The target is the serine/threonine-protein kinase PknD from Mycobacterium.

Target sequence: MLPFTGLNGPTPVAVGPGGAVYVGDYYNNRVVQLASGSFAETELPFTGLKAPAGVAVDSSGAVYVCDAYNNRVLKLSAGASTQIVLPFTELVFPTAVAVDKTGAVYVSDSPKNQILKLPAGAGSPTVLPLSGLNHPEGVAVDAAGNVYVTDSNNNRVLKLPAH

Starting nanobody, numbered sequentially: QVQLVESGGGLVQAGGSLRLSCTASGRTDSLNLLAWFRQAPGKEREFLATVYPIDDSTYYMDSVKGRFTISRDKGKNTVYLQMDSLKPEDTAVYYCTAFRFPGDSRRYWGQGTQVTVSS

A model of the two together, with the target as the first chain:
């Protein structure tokens, strides 16, 4: 058992490039990191979180969180003290986030039945061409750039090939 | 399990108003949001508006903002969609939906109610 303390309904988990473990501590409105080896526990300096529903970590150690009740996705660069609000301007209760090796960010806008992609540095996202979605809860991306979506209420997993 | 039943649809002339109702039953505690969608013939379901039970805050798509109002009556487990200044392009089947996350992560849908706006 990993030595996290005071968790309440931890929901999302991600592993960073050094083996550090990141957890969205959903009902405590925080994201906690446990360092590899030392098991030092650190609460990340996100501010104003309401129900962190999704967490991802990129190869630079930047942390991405679905701040679900605030309808936003936040980014915190490794070692930073100040979060960035990513330009997803029409989210409703985002449930999952993934980041690929190019820095593109993928978000499950689950209540709106869509998956959004924000390329690195872009000012606005695009809707991925996936139709007939029903409560798409999870999103993942592989090293080749293929996107995987759990289309939960249709009991299926979709793959969108990279181009 | 949550059951949703929509009502209040019908035929209305352009510029008119309708109030849709959606009554929830079953395990309605801990729902994160209640929302309205619509589906015109041959189109995907379109998200319109949501209300969050935790604080009764709301969110609207620009296409309906200012014309449609979502609200709820906690005592009756009912969500409403007040639709004003209706246009022929508002003709669709209107669906109520409820969403729970995390744990029993389910989306629940009603059977829909038809709204027809004549010119």
């Amino acid at each position: 058992m990993l030595p996290f303390t005071g968790l309440n309904g931890p929901t999302p988990v991600a592993v960073g490039p050094g083996g550090a473990v990141y957890v969205g501590d959903y009902y405590n409105n925080r994201v906690v990191q446990l360092a590899s080896g030392s098991f030092a526990e650190t609460e990340l300096p996100f501010t104003g979180l309401k129900a962190p529903a999704g967490v991802a970590v990129d190869s630079s150690g930047a942390v991405y969180v679905c701040d679900a009740y605030n309808n936003r996705v936040l980014k915190l660069s490794a070692g930073a003290s100040t979060q960035i609000v990513l330009p997803f301007t029409e989210l409703v209760f985002p449930t999952a986030v993934a980041v690929d090796k190019t820095g593109a960010v993928y978000v499950s806008d689950s209540p709106k039945n869509q998956i959004l992609k924000l390329p690195a540095g872009a000012g606005s996202p695009t809707v991925l061409p996936l139709s007939g979605l029903n409560h798409p809860e999870g999103v993942a991306v592989d090293a080749a750039g293929n996107v995987y979506v759990t289309d939960s209420n249709n009991n299926r997993v979709l793959k969108l090939p990279a181009h | 399990q949550v059951q949703l039943v929509e009502s209040g649809g019908g035929l209305v002339q352009a510029g008119g108003s309708l109030r849709l109702s959606c009554t929830a039953s079953g395990r309605t505690d801990s729902l994160n949001l209640l929302a309205w969608f619509r589906q015109a013939p041959g189109k995907e379901r379109e998200f319109l508006a949501t209300v969050y039970p935790i604080d009764d805050s709301t969110y609207y798509m620009d296409s309906v903002k200012g014309r449609f109002t979502i609200s709820r009556d906690k005592g009756k487990n009912t969500v409403y969609l007040q639709m004003d200044s209706l246009k022929p392009e508002d003709t669709a089947v209107y669906y109520c939906t409820a969403f729970r996350f995390p744990g029993d992560s389910r989306r629940y849908w009603g059977q829909g109610t038809q709204v027809t706006v004549s010119s």

All structures and outcomes here are computed by structure prediction, not measured.

## Step 1: Positions 101 and 107

Q: What happens with F to R at position 101 and R to S at position 107, both in the binder's CDR3? F101 nestles among the target's T11, Y26, A53, F93, T95 and E137. R107 lies against the target's P111 and H135 and hydrogen-bonds to P111's backbone.

A: The pair is predicted to weaken binding sharply, and no reliable complex emerges. Arginine may suit the partly nonpolar pocket poorly, though either swap could be responsible.

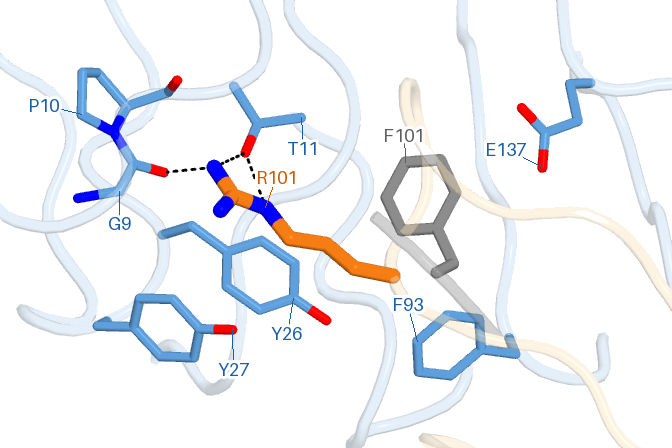
F to R at position 101 near the target's T11, Y26 and E137, with the old side chain gray, the new one orange and target residues blue. Dashes in these pictures mark polar contacts in a single prediction; a bond that most other predictions lack is treated as absent in the text.

## Step 2: Glutamine and lysine

Q: What about F to Q at position 101 and R to K at position 107, replacing the same pocket ring and arginine?

A: This ranks far lower than the incumbent, still the starting design, and its placement is uncertain. Lysine preserves the charge, so the missing ring is the likelier cause.

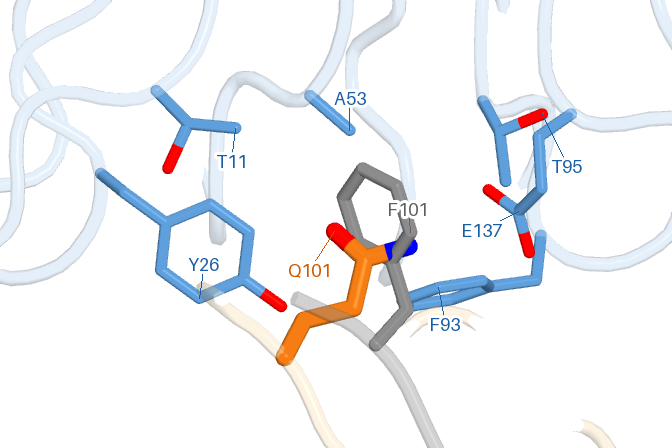
F to Q at position 101, with the target's Y26, A53 and F93.

## Step 3: Positions 59 and 101

Q: How does Y to N at position 59 fare alongside F to E at position 101, in the pocket? CDR2's Y59 rests on the target's E90 and V92.

A: The combination is computed to be strongly unfavorable, with no dependable binding mode. Glutamate may be repelled by the target's E137, while asparagine offers less surface to V92.

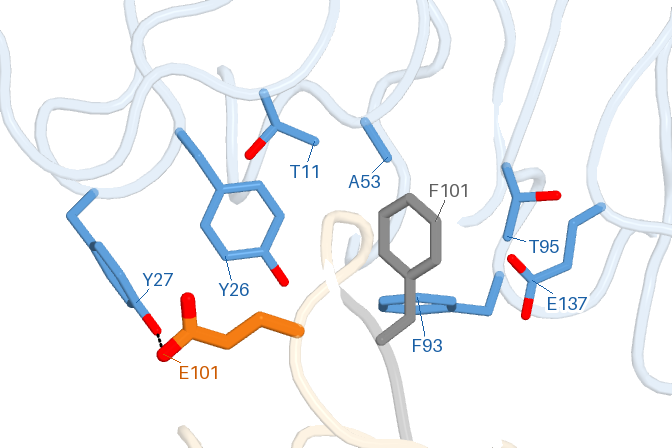
F to E at position 101, with the target's Y26, T95 and E137.

## Step 4: Glycine and tyrosine

Q: Suppose those two rings change differently, with Y to G at position 59 and F to Y at position 101?

A: The variant underperforms heavily in silico and cannot be placed with confidence. The added hydroxyl may crowd the pocket, or glycine may leave the target's V92 uncovered.

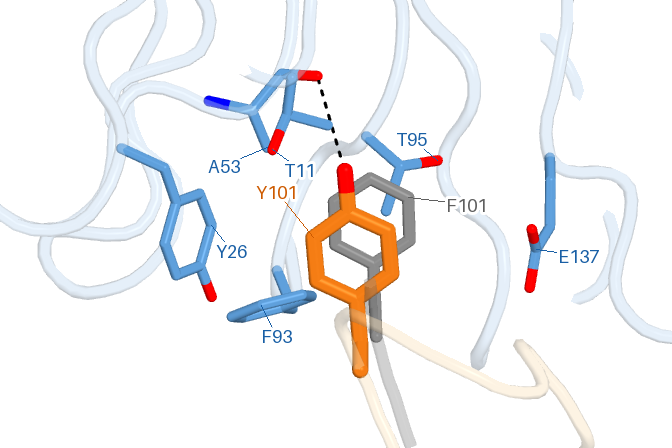
F to Y at position 101, with the target's T11, A53 and T95.

## Step 5: Position 107

Q: What does R to M at position 107 do alone? Besides contacting the target's P111 and H135, the arginine bonds to N153 through its own backbone.

A: It is predicted to strengthen binding and becomes the incumbent. Methionine gives up the hydrogen bond to P111 but keeps the other contacts, and the binder's F99 gains the target's S110. A long, uncharged chain probably suits the proline and histidine rings.

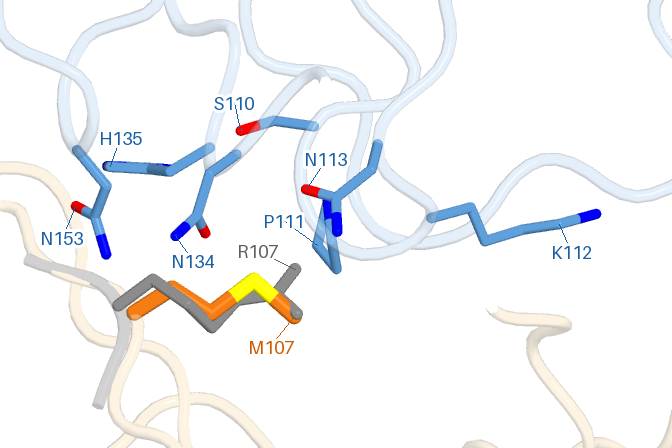
R to M at position 107, with the target's P111, H135 and N153.

## Step 6: Positions 101 and 105

Q: What follows from F to P at position 101, in the pocket, and S to D at position 105? In the incumbent, CDR3's S105 hydrogen-bonds to the target's H135 and E137.

A: The design ranks far lower and yields no trustworthy complex. Proline probably underfills the pocket, and aspartate would bring negative charge near E137.

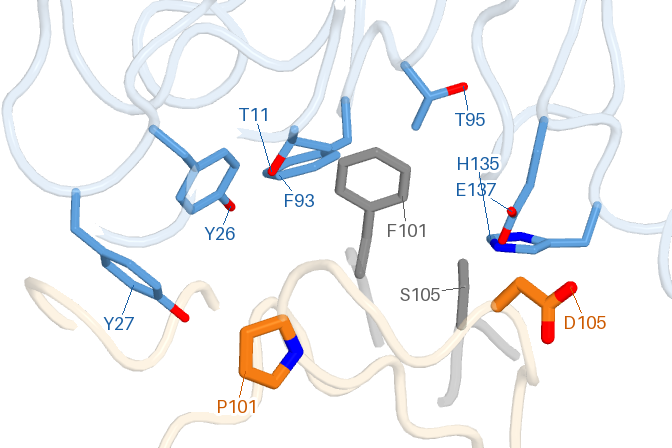
F to P at position 101 and S to D at position 105, with the target's Y26, H135 and E137.

## Step 7: Positions 32 and 105

Q: And N to S at position 32 with S to D at position 105? CDR1's N32 hydrogen-bonds to the target's Y69 and touches F93, while S105 bonds to H135 and E137.

A: Together they are predicted to diminish binding. S32 keeps F93 but loses Y69, D105 only grazes its partners, and the binder's W109 loses its bond to the target's N134. These losses seem to outweigh a new salt bridge between the binder's D55 and the target's K50.

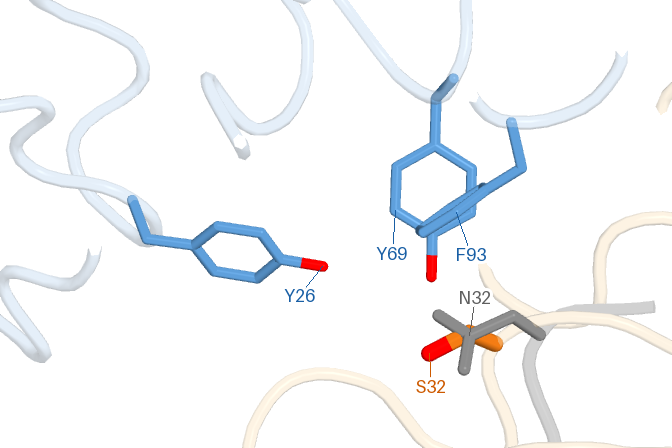
N to S at position 32, with the target's Y69 and F93.

## Step 8: Positions 52 and 101

Q: How do Y to L at position 52 and F to L at position 101, in the pocket, compare with the incumbent? CDR2's Y52 leans on the target's Y69 and hydrogen-bonds to N71.

A: They are computed to be highly unfavorable, leaving the binding mode unresolved. Leucine's side chain cannot bond to N71, and being nonpolar may not be enough for the pocket.

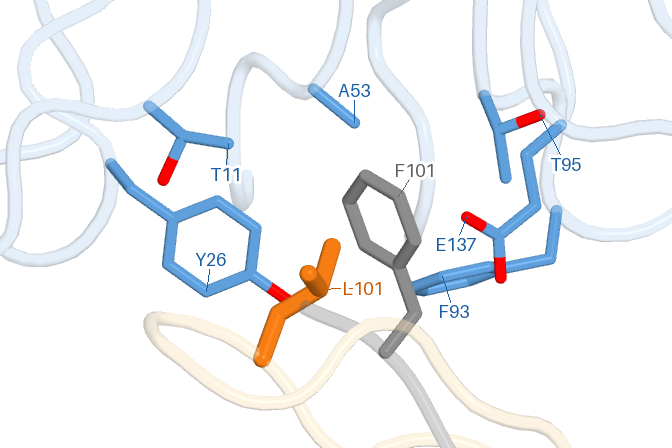
F to L at position 101, with the target's Y26, A53 and F93.

## Step 9: Positions 32 and 106

Q: What comes of N to Y at position 32 and R to A at position 106? N32 bonds to the target's Y69, while CDR3's R106 just brushes H135 and N153.

A: The pair underperforms by a wide margin in silico. Y32 touches Y69 and F93 without the hydrogen bond, and A106 only skims H135. The binder's Y52 trades Y69 for a bond to the target's V92 backbone, so the new ring may be crowding it.

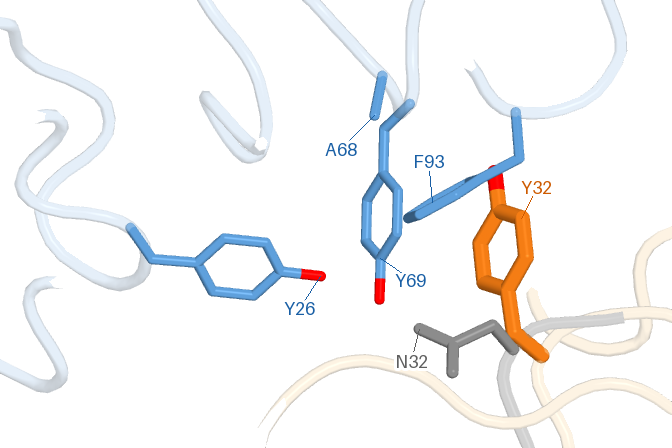
N to Y at position 32, with the target's Y69 and F93.

## Step 10: Positions 52 and 102

Q: What about Y to S at position 52 and P to A at position 102? Y52 engages the target's Y69 and N71, and CDR3's P102 sits against T11 and Y26.

A: Binding is predicted to weaken greatly, with no convincing placement. Both swaps remove contact surface, and losing proline may also loosen the loop.

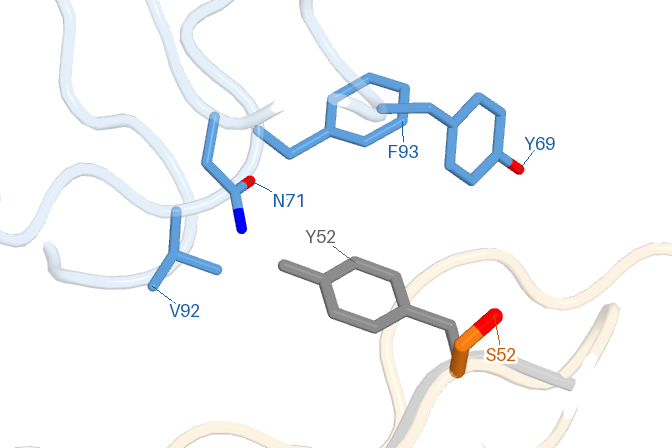
Y to S at position 52, laid onto the earlier design's pose, with the target's Y69 and N71.

## Step 11: Positions 52 and 55

Q: How does CDR2 respond to Y to K at position 52 and D to E at position 55? Y52 meets the target's Y69 and N71, while D55 hardly reaches K50.

A: The variant ranks lower. K52 keeps both partners and adds bonds to the target's backbone at A68, Y69 and V92, while E55 forms a salt bridge with K50. These gains do not explain the drop; confining a flexible, charged lysine may be costly.

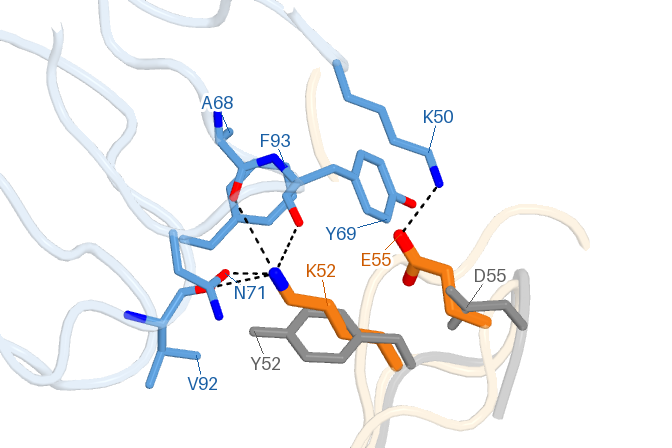
Y to K at position 52 and D to E at position 55, with the target's K50, Y69 and N71.

## Step 12: Positions 59 and 104

Q: What is the effect of Y to F at position 59 and D to N at position 104? Y59 covers the target's E90 and V92, and CDR3's D104 has no lasting target contact.

A: This outperforms the incumbent in silico, and both swaps carry forward. F59 keeps the same partners and N104 still has none, so contacts explain neither the gain nor which swap supplies it.

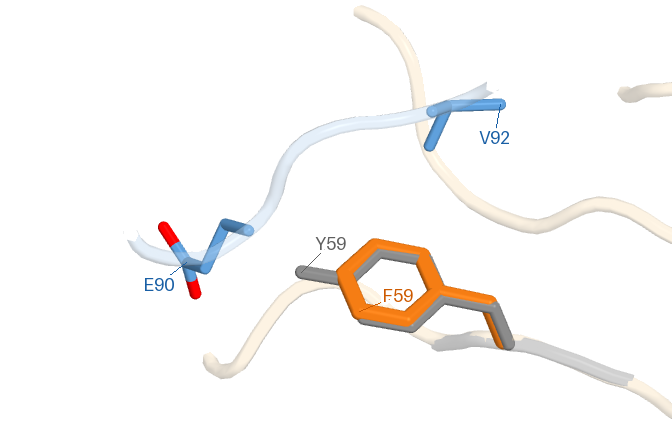
Y to F at position 59, with the target's E90 and V92.

## Step 13: Positions 33 and 101

Q: What if L to Y at position 33 accompanies F to L at position 101, in the pocket? CDR1's L33 touches the target's P111.

A: The result is computed to be very unfavorable. Y33 adds the target's F93 and a bond to H135, but L101 retains only T11 and Y26, and the binder's S105 loses its own bond to H135. An underfilled pocket is a plausible cause.

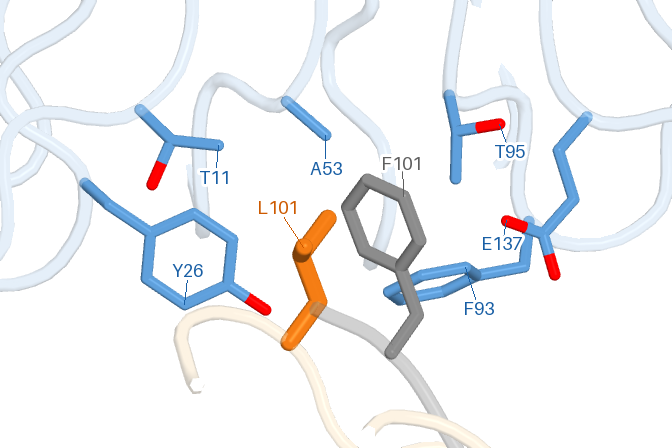
F to L at position 101, with the target's T11, Y26 and F93.

## Step 14: Positions 99 and 107

Q: How do F to R at position 99 and M to V at position 107 fare? CDR3's F99 contacts the target's F93, S110, P111 and H135, sharing the last two with M107.

A: They are predicted to diminish binding severely. R99 instead bonds to the target's T95 and forms a salt bridge with E137, while V107 keeps only H135. The binder's L33 also loses P111, and N32 loses Y69. The polar gains apparently cannot replace the lost packing.

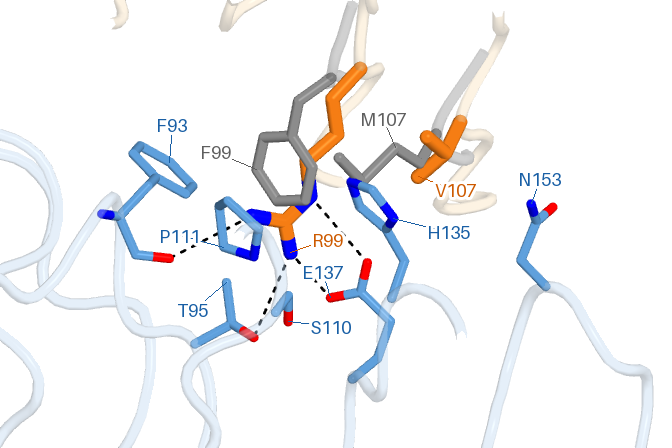
F to R at position 99 and M to V at position 107, with the target's P111, H135 and E137.

## Step 15: Positions 30 and 57

Q: What happens with S to G at position 30, in CDR1, and S to R at position 57, in CDR2? Neither serine touches the target consistently.

A: The design ranks higher and becomes the incumbent. G30 makes no steady contact, but R57 hydrogen-bonds to the target's N71 and Y69 backbone, and the binder's Y52 gains a bond to the target's V92 backbone. Arginine's reach probably helps, though glycine may contribute.

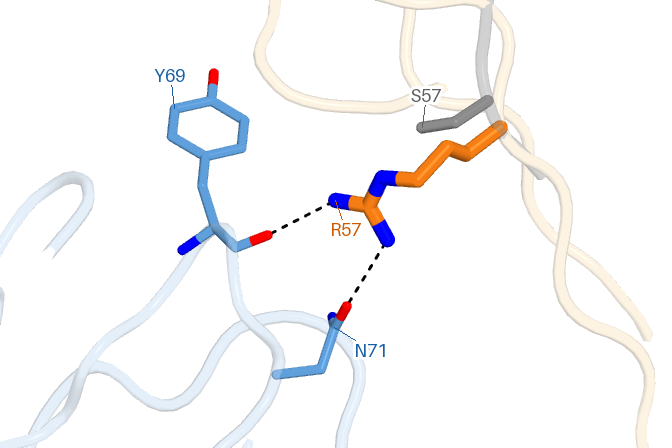
S to R at position 57, with the target's Y69 and N71.

## What the predictions favor

The best design carries the swaps from steps 5, 12 and 15. It ranks far higher than the start and has a confidently predicted interface.

Final sequence: QVQLVESGGGLVQAGGSLRLSCTASGRTDGLNLLAWFRQAPGKEREFLATVYPIDDRTFYMDSVKGRFTISRDKGKNTVYLQMDSLKPEDTAVYYCTAFRFPGNSRMYWGQGTQVTVSS

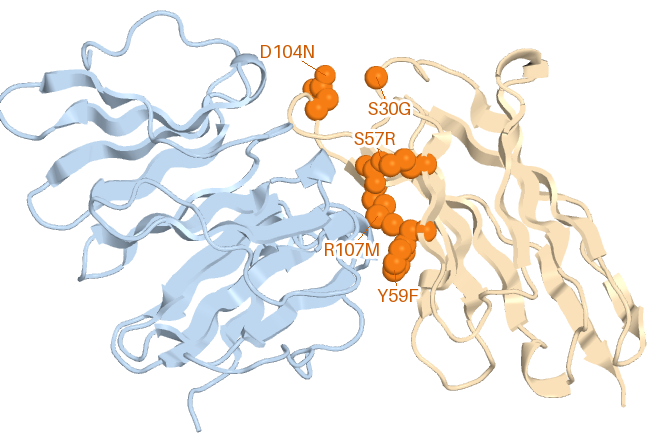
The final complex, with the target pale blue, the binder pale orange and side chains that differ from the start as orange spheres.

The predictions favor a nonpolar CDR3 core: F101 in the pocket beside the target's Y26 and F93, P102 next to it, and F99 and M107 against the target's P111 and H135. Every variant lacking F101 ranks far lower, although each carries a second swap.

Around that core, they favor hydrogen-bonding side chains: the binder's N32, Y52 and R57 toward the target's Y69 and N71, and the small, neutral S105 toward H135 and E137. At binder position 59, a ring covers the target's V92 without needing a hydroxyl.

The predictions argue against acidic side chains near the target's E137, extra bulk at binder positions 32 and 33, and trading aromatic rings for charges, even when new salt bridges appear. Only methionine at position 107 is tested alone, so the other preferences remain inferences from paired swaps.